Biochemist: The target is a RelE/StbE family toxin, an mRNA interferase from a gammaproteobacterial type II toxin-antitoxin system, and the design is an 88-residue minibinder.

Target: MRVRWLALALRDLEGITDYIAQDSPGAALRMADRIELCVQGLERHPEQGRAGRVSSTRELVVTSTPYLVVYRLNTQSVDILRVLHGAQQWPPGGS

Starting design: MVLYPKNFEFKFKNGITGIIKIRVYDGFIEAKIEVRRGDKVLYKRPKRIEWDDYDEEEKEEILEIFVRRLIRRVILLGKAFEKLLEKQ

This is the structural model for those sequences.
């Protein structure tokens, strides 16, 4: 199945990368690459994540990191909706 | 047809240069990232996003974010290589 990054997920990854880069540019690049590689694995194994907190979504923990990928399975694609730190509120509820 | 032919160049310390070449086509975006020191290639990677099944409204935002991420990546690569060379 083809992996398709939606805009919010790309913005999430951008924010993660920028946050880490404040301390280490090399660490930021390695983290971004790890997240992208983990997501790429969904092409062959789209079902590997768990049932998500939001209906019709799944969640994949990025191995050995505090990050979580929220995604949706469609007929022809895996849509990457968000990339979140495990401590972040999801779904957003205002409080 | 090439819809968004853009090239970017970045200068860093120690003769390190970052280069991005972006070409936008009807169904996909291609980019090439390269970091060099003089004639020596330190990093080179093609990037491609298929986007033929995105809504037209999404395509403009996806392109903007994709370009911004490529620029950020080249800046971080350049800084990482500066740091490695300073240890030598």
């Amino acid at each position: 199945m083809r992996v398709r990054w939606l805009a919010l997920a790309l913005r999430d990854l951008e924010g993660i990368t920028d946050y880490i880069a404040q301390d280490s540019p090399g660490a930021a690049l390695r983290m971004a690459d790890r997240i992208e590689l983990c997501v790429q694995g969904l092409e062959r194994h789209p079902e590997q994540g768990r049932a998500g907190r939001v209906s019709s979504t799944r969640e994949l923990v990025v191995t050995s990191t505090p990050y979580l990928v929220v995604y949706r399975l469609n007929t022809q694609s895996v849509d990457i909706l968000r990339v979140l730190h495990g401590a972040q509120q999801w779904p957003p509820g205002g409080s | 047809m090439v819809l968004y032919p853009k090239n970017f160049e970045f200068k860093f310390k120690n003769g390190i240069t970052g280069i991005i070449k972006i070409r936008v086509y009807d169904g996909f975006i291609e980019a090439k990232i390269e970091v060099r020191r003089g004639d020596k290639v330190l990093y080179k990677r093609p990037k491609r996003i298929e986007w033929d099944d995105y809504d037209e409204e999404e395509k403009e935002e996806i392109l903007e974010i994709f370009v911004r991420r490529l620029i950020r990546r080249v800046i971080l690569l350049g800084k990482a290589f500066e740091k490695l060379l300073e240890k030598q």

How does it sit?

Structural biologist: The binder's helix lies along a target helix. Its Ile62 and Ile65 cover the patch around target Ala7, while Leu76 and Leu77 meet target Leu29. Binder Arg68, Arg72 and Arg73 pair with target Glu14, Asp18 and Asp33, and a binder strand and loop run beside the target's first strand. All structures and binding effects here are computed, not measured.

Biochemist: What does the swap A80L do? Binder Ala80 only grazes target Pro25 and Gly26.

Structural biologist: It is predicted to boost binding, so this becomes the working design. Leucine rests against Gly26, probably covering surface that alanine is too short to reach.

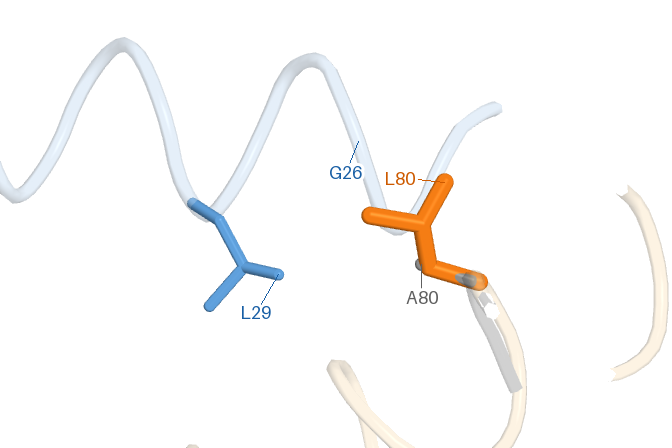
A80L near target Gly26 and Leu29, with the old side chain gray, the new one orange and target residues blue. Each close-up shows one of several predicted models, with close polar atoms joined by dashes; the discussion ignores those that don't recur across predictions.

Biochemist: What about D52S, D53E, E61N and K79R together? Binder Asp52 forms a salt bridge with target Arg2, and Asp53 with Arg2 and Arg4, also hydrogen bonding to Arg4 through the backbone. Binder Glu61 touches target Ala7 and pairs with Arg11, while Lys79 brushes Pro25.

Structural biologist: This variant is predicted to impair binding severely and has no reliable placement on the target. Removing two acids that face arginines is a plausible cause, but no single swap can be blamed.

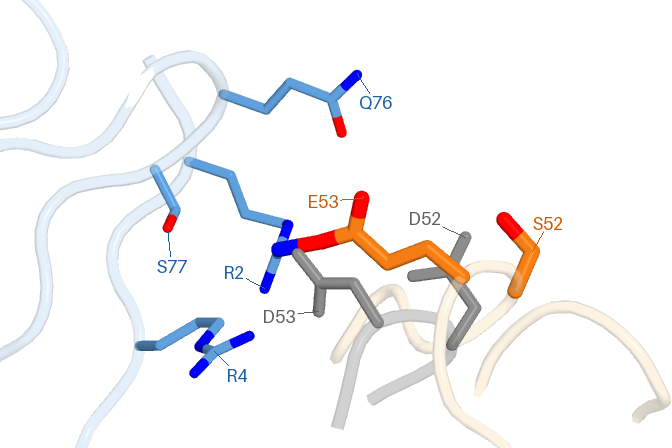
D53E and D52S with target Arg2, Arg4, Gln76 and Ser77.

Biochemist: And E58Y? Binder Glu58 makes only faint contact with target Leu6.

Structural biologist: That is expected to hurt, and the binder's position becomes uncertain. The ring may be too bulky, or the acid may matter more than its faint contact suggests.

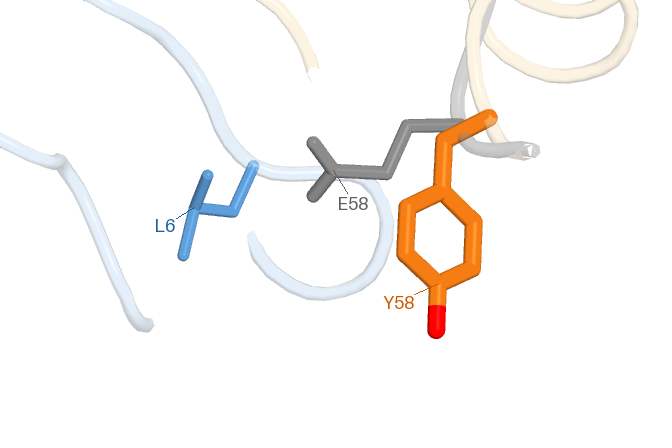
E58Y beside target Leu6.

Biochemist: Binder Leu76 nestles among target Ala21, Pro25 and Leu29. How does L76E fare?

Structural biologist: It is predicted to diminish binding sharply, leaving no dependable model of the complex. Those neighbors are nonpolar, so a carboxylate would presumably shed water without gaining a partner.

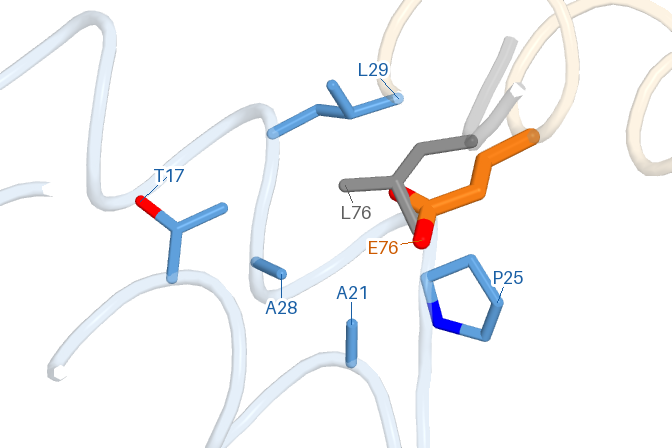
L76E among target Thr17, Ala21, Pro25, Ala28 and Leu29.

Biochemist: What of I65W, where the binder's isoleucine lies against target Ala7, Leu10 and Arg11?

Structural biologist: Tryptophan is expected to hurt badly, and no convincing arrangement emerges. It is hydrophobic too, but probably too large to fit between the helices.

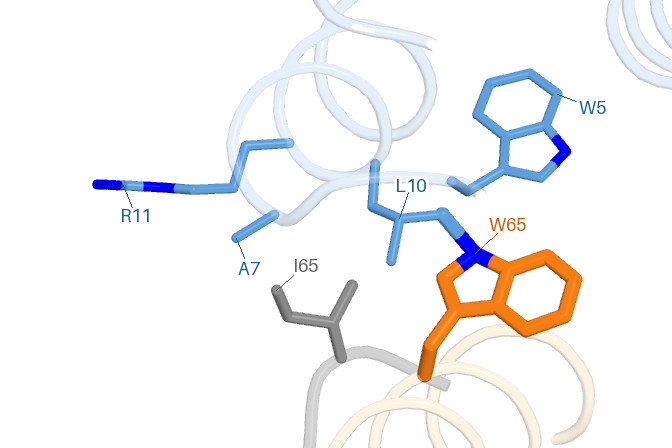
I65W with target Trp5, Ala7, Leu10 and Arg11.

Biochemist: Binder Glu50 leans on target Arg2. What happens with E50D?

Structural biologist: Predicted binding is about the same, and the working design keeps glutamate. The shorter aspartate hardly reaches Arg2, which suggests that this contact contributes little.

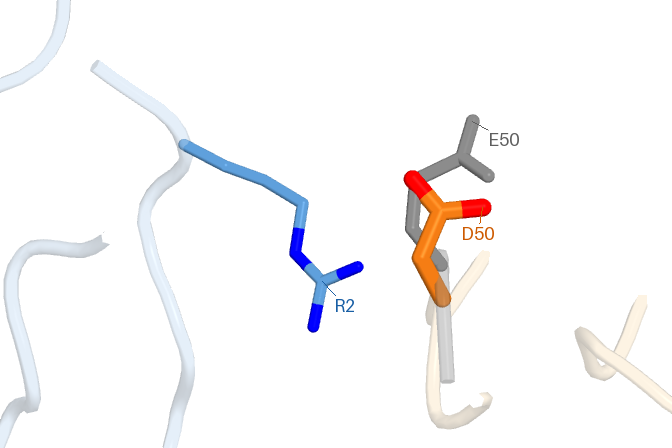
E50D beside target Arg2.

Biochemist: And E50M, at the same contact with target Arg2?

Structural biologist: Again no real change is predicted, and the swap is not kept. Methionine lies against Arg2 as glutamate does, so a negative charge seems unnecessary here.

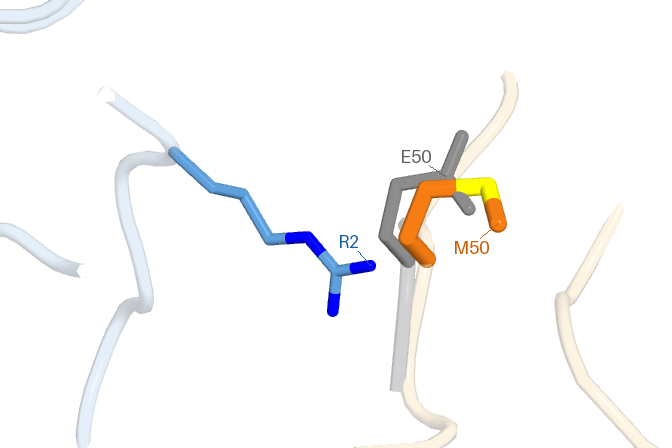
E50M beside target Arg2.

Biochemist: Binder Arg72 makes a salt bridge with target Asp18. What does R72K do?

Structural biologist: It is predicted to improve binding and joins the working design. Lysine lies against Asp18 and pairs with both it and target Glu14. Its compact charged tip may sit between those acids more easily than arginine's broad one.

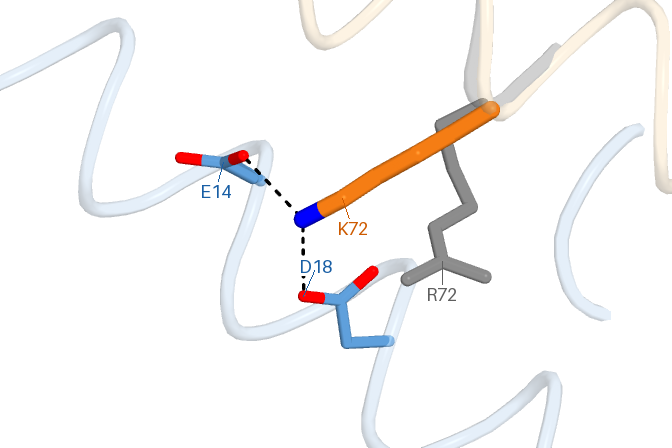
R72K with target Glu14 and Asp18.

Biochemist: How about E58L? Binder Glu58 now skims target Leu6 and Ala7.

Structural biologist: Leucine is predicted to impair binding greatly. It only skims Ala7, and binder Lys72 loses its close packing against target Asp18. Such small contact changes don't explain so large an effect, though with tyrosine also unfavorable, the position may need a polar or acidic group.

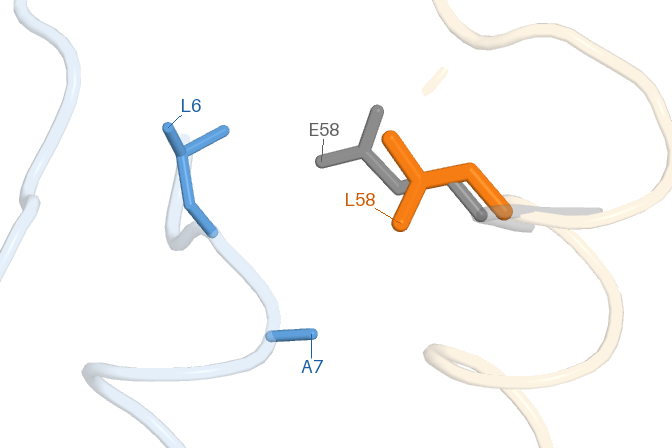
E58L near target Leu6 and Ala7.

Biochemist: Binder Arg68 lies along target Glu14 and forms a salt bridge with it. What follows from R68V?

Structural biologist: It is expected to hurt considerably, and the binder cannot be placed with confidence. Valine cannot make that bridge, and its branching near the backbone also suits a helix poorly.

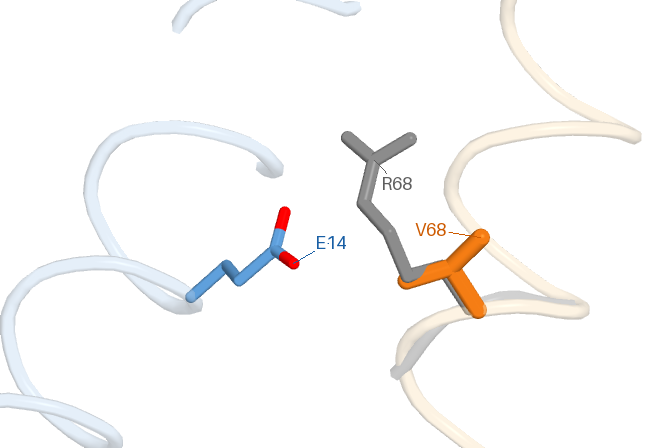
R68V beside target Glu14.

Biochemist: Take E50N with Y54F. Binder Glu50 touches target Arg2, and Tyr54 rests on target Arg4.

Structural biologist: Together they are predicted to boost binding greatly, and both enter the working design. Asn50 keeps the Arg2 contact and hydrogen bonds to the backbone of target Val3, while Phe54 reaches Leu6 as well as Arg4. Elsewhere, binder Glu58 gains a hydrogen bond to the backbone of target Ala7, and Leu80 settles against Pro25. A snugger fit along the target's strand is a likely reason, but the credit cannot be divided between the swaps.

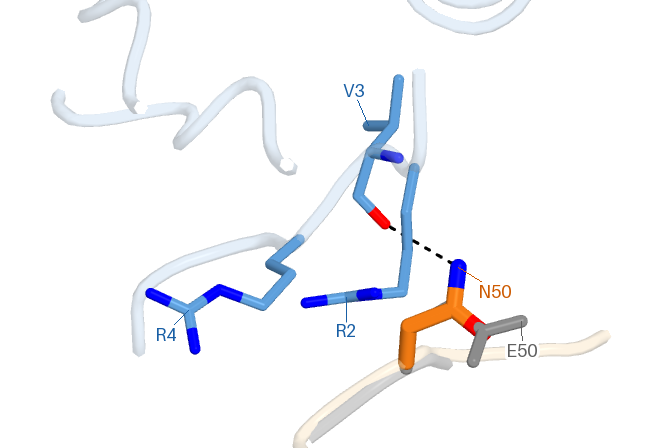
E50N with target Arg2, Val3 and Arg4.

Biochemist: What about I71K? Binder Ile71 has no consistent contact with the target.

Structural biologist: Binding is predicted to stay much as it is, so isoleucine remains. Lysine makes no lasting contact either, which probably explains the indifference.

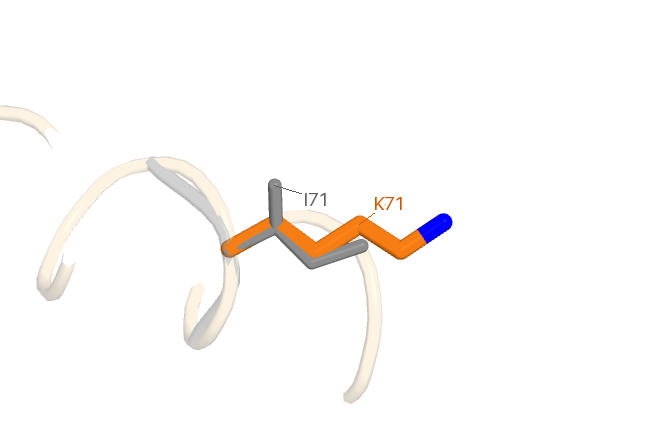
I71K, with no target residue close enough to be drawn.

Biochemist: Consider D52E with R68E. Binder Asp52 touches and pairs with target Arg2 and has a backbone hydrogen bond to Arg4. Binder Arg68 bridges to target Glu14 but also sits near the like-charged Arg11.

Structural biologist: The pair is predicted to diminish binding and is set aside. Glu52 preserves the aspartate's contacts, whereas Glu68 loses steady contact with the target. Binder Ile65 and Lys72 gain packing against target Glu14 but lose it against Ala7 and Asp18, respectively. The charge reversal beside Glu14 is the likelier culprit, in keeping with the valine result, though this variant does not isolate it.

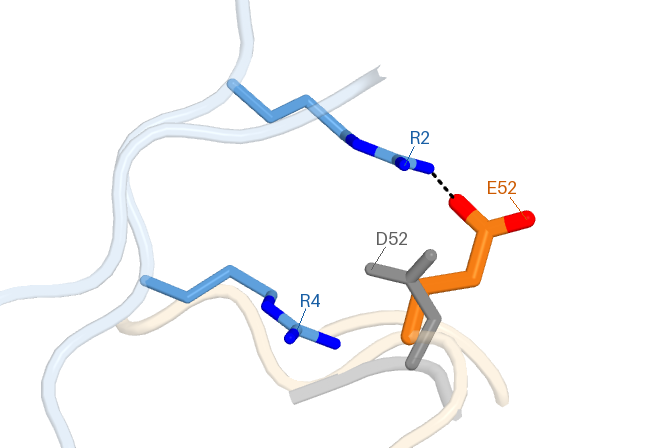
D52E with target Arg2 and Arg4.

Biochemist: Now take D52E, R69L, L80V and L85I. Binder Asp52 holds target Arg2 and Arg4 as before, and Arg69 lies against target Leu13 and Glu14 while pairing with Glu36. Binder Leu80 touches target Pro25, and Leu85 has no regular contact.

Structural biologist: This set is expected to help, and the working design takes all four. Leu69 gives up the salt bridge but contacts target Leu10 along with Leu13 and Glu14. Glu52 and Val80 keep their predecessors' contacts, and Ile85 stays clear. Binder Lys72 and Lys79 gain packing against target Glu14 and Pro25, respectively, while Arg68 loses its packing against Glu14. A leucine among leucines is an appealing explanation, but any of the swaps could contribute.

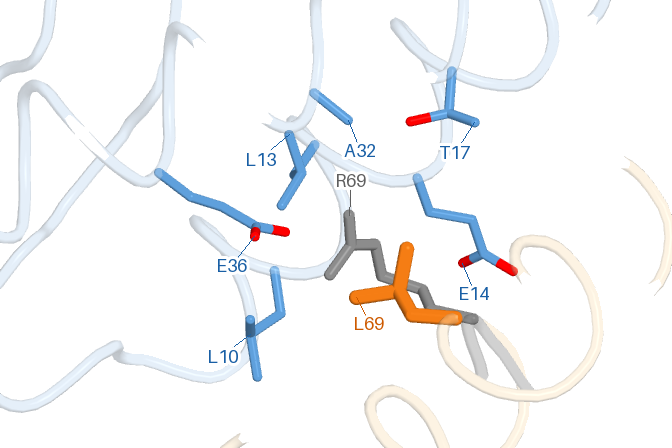
R69L among target Leu10, Leu13, Glu14, Thr17, Ala32 and Glu36.

Biochemist: What does L69K do to that contact with target Leu10, Leu13 and Glu14?

Structural biologist: It is predicted to impair binding, so leucine stays. Lysine retains only Glu14 and forms no bridge to target Glu36. Binder Lys47 gains a salt bridge with target Asp33, and Arg68 replaces Lys72 in packing against Glu14, but that apparently does not compensate. This supports a preference for a nonpolar side chain at 69.

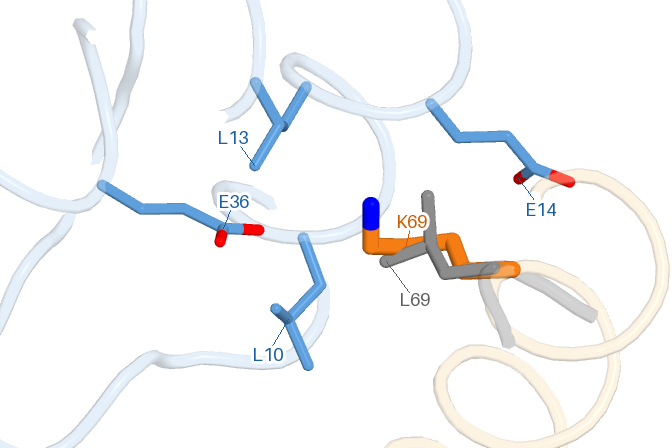
L69K with target Leu10, Leu13, Glu14 and Glu36.

Biochemist: And K47V with L77F? Binder Lys47 pairs with target Glu36, and Leu77 sits against target Leu29.

Structural biologist: The combination is expected to hurt and is not adopted. Val47 has no steady contact, Phe77 still meets Leu29, and binder Lys79 slips off target Pro25. Either the lost salt bridge or the bulkier ring could be responsible.

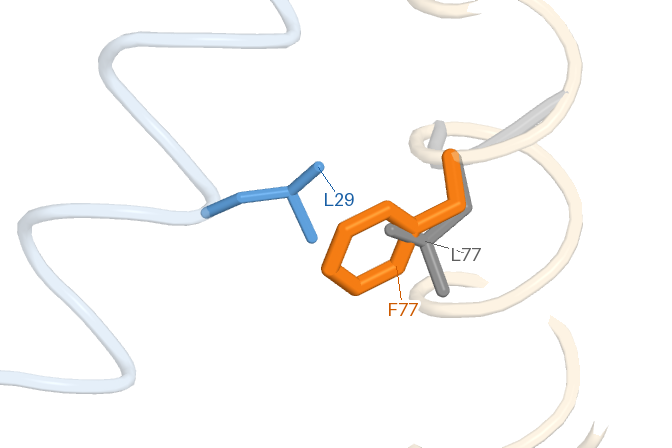
L77F beside target Leu29.

Biochemist: Which design comes out best overall?

Structural biologist: The working design carrying E50N, D52E, Y54F, R69L, R72K, A80V and L85I. It is predicted to bind far better than the start, with a confidently modelled interface.

Final design: MVLYPKNFEFKFKNGITGIIKIRVYDGFIEAKIEVRRGDKVLYKRPKRINWEDFDEEEKEEILEIFVRLLIKRVILLGKVFEKLIEKQ

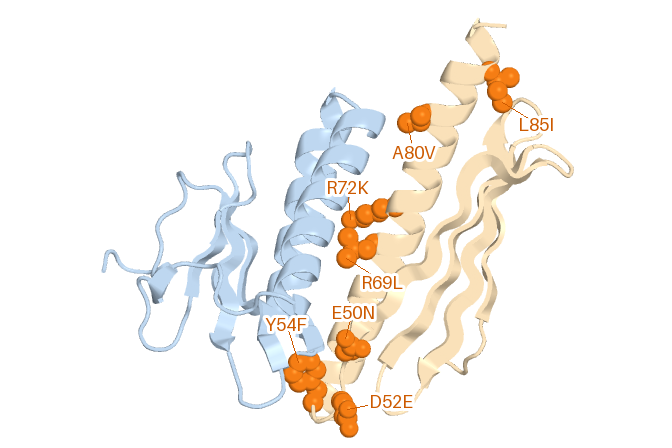
The whole final complex, with the target pale blue, the binder pale orange and side chains that differ from the start as orange spheres.

Biochemist: So what does this target want from a binder?

Structural biologist: The predictions favor medium-sized nonpolar side chains along the binder's helix: Ile65 over target Ala7 and Leu10, Leu69 against Leu10 and Leu13, and Leu76 among Ala21, Pro25 and Leu29. At 80, leucine is favored over alanine, and valine appears acceptable.

Beside these, they favor positive charges facing the target's acids, with Arg68 at Glu14 and Lys72 between Glu14 and Asp18. The binder's Lys47 and Arg73 also pair with target acids, though neither is varied alone. Along the target's first strand, the favored arrangement has Asn50 and Phe54 together, with an acid at 52 facing Arg2. Glutamate is worth keeping at binder position 58, where it ends up bonding to the backbone of target Ala7.

The predictions argue against tryptophan at 65, an acid at 76, lysine at 69, and leucine or tyrosine at 58. They also disfavor giving up the arginine at 68, and they suggest caution about removing the acids that face the target's arginines.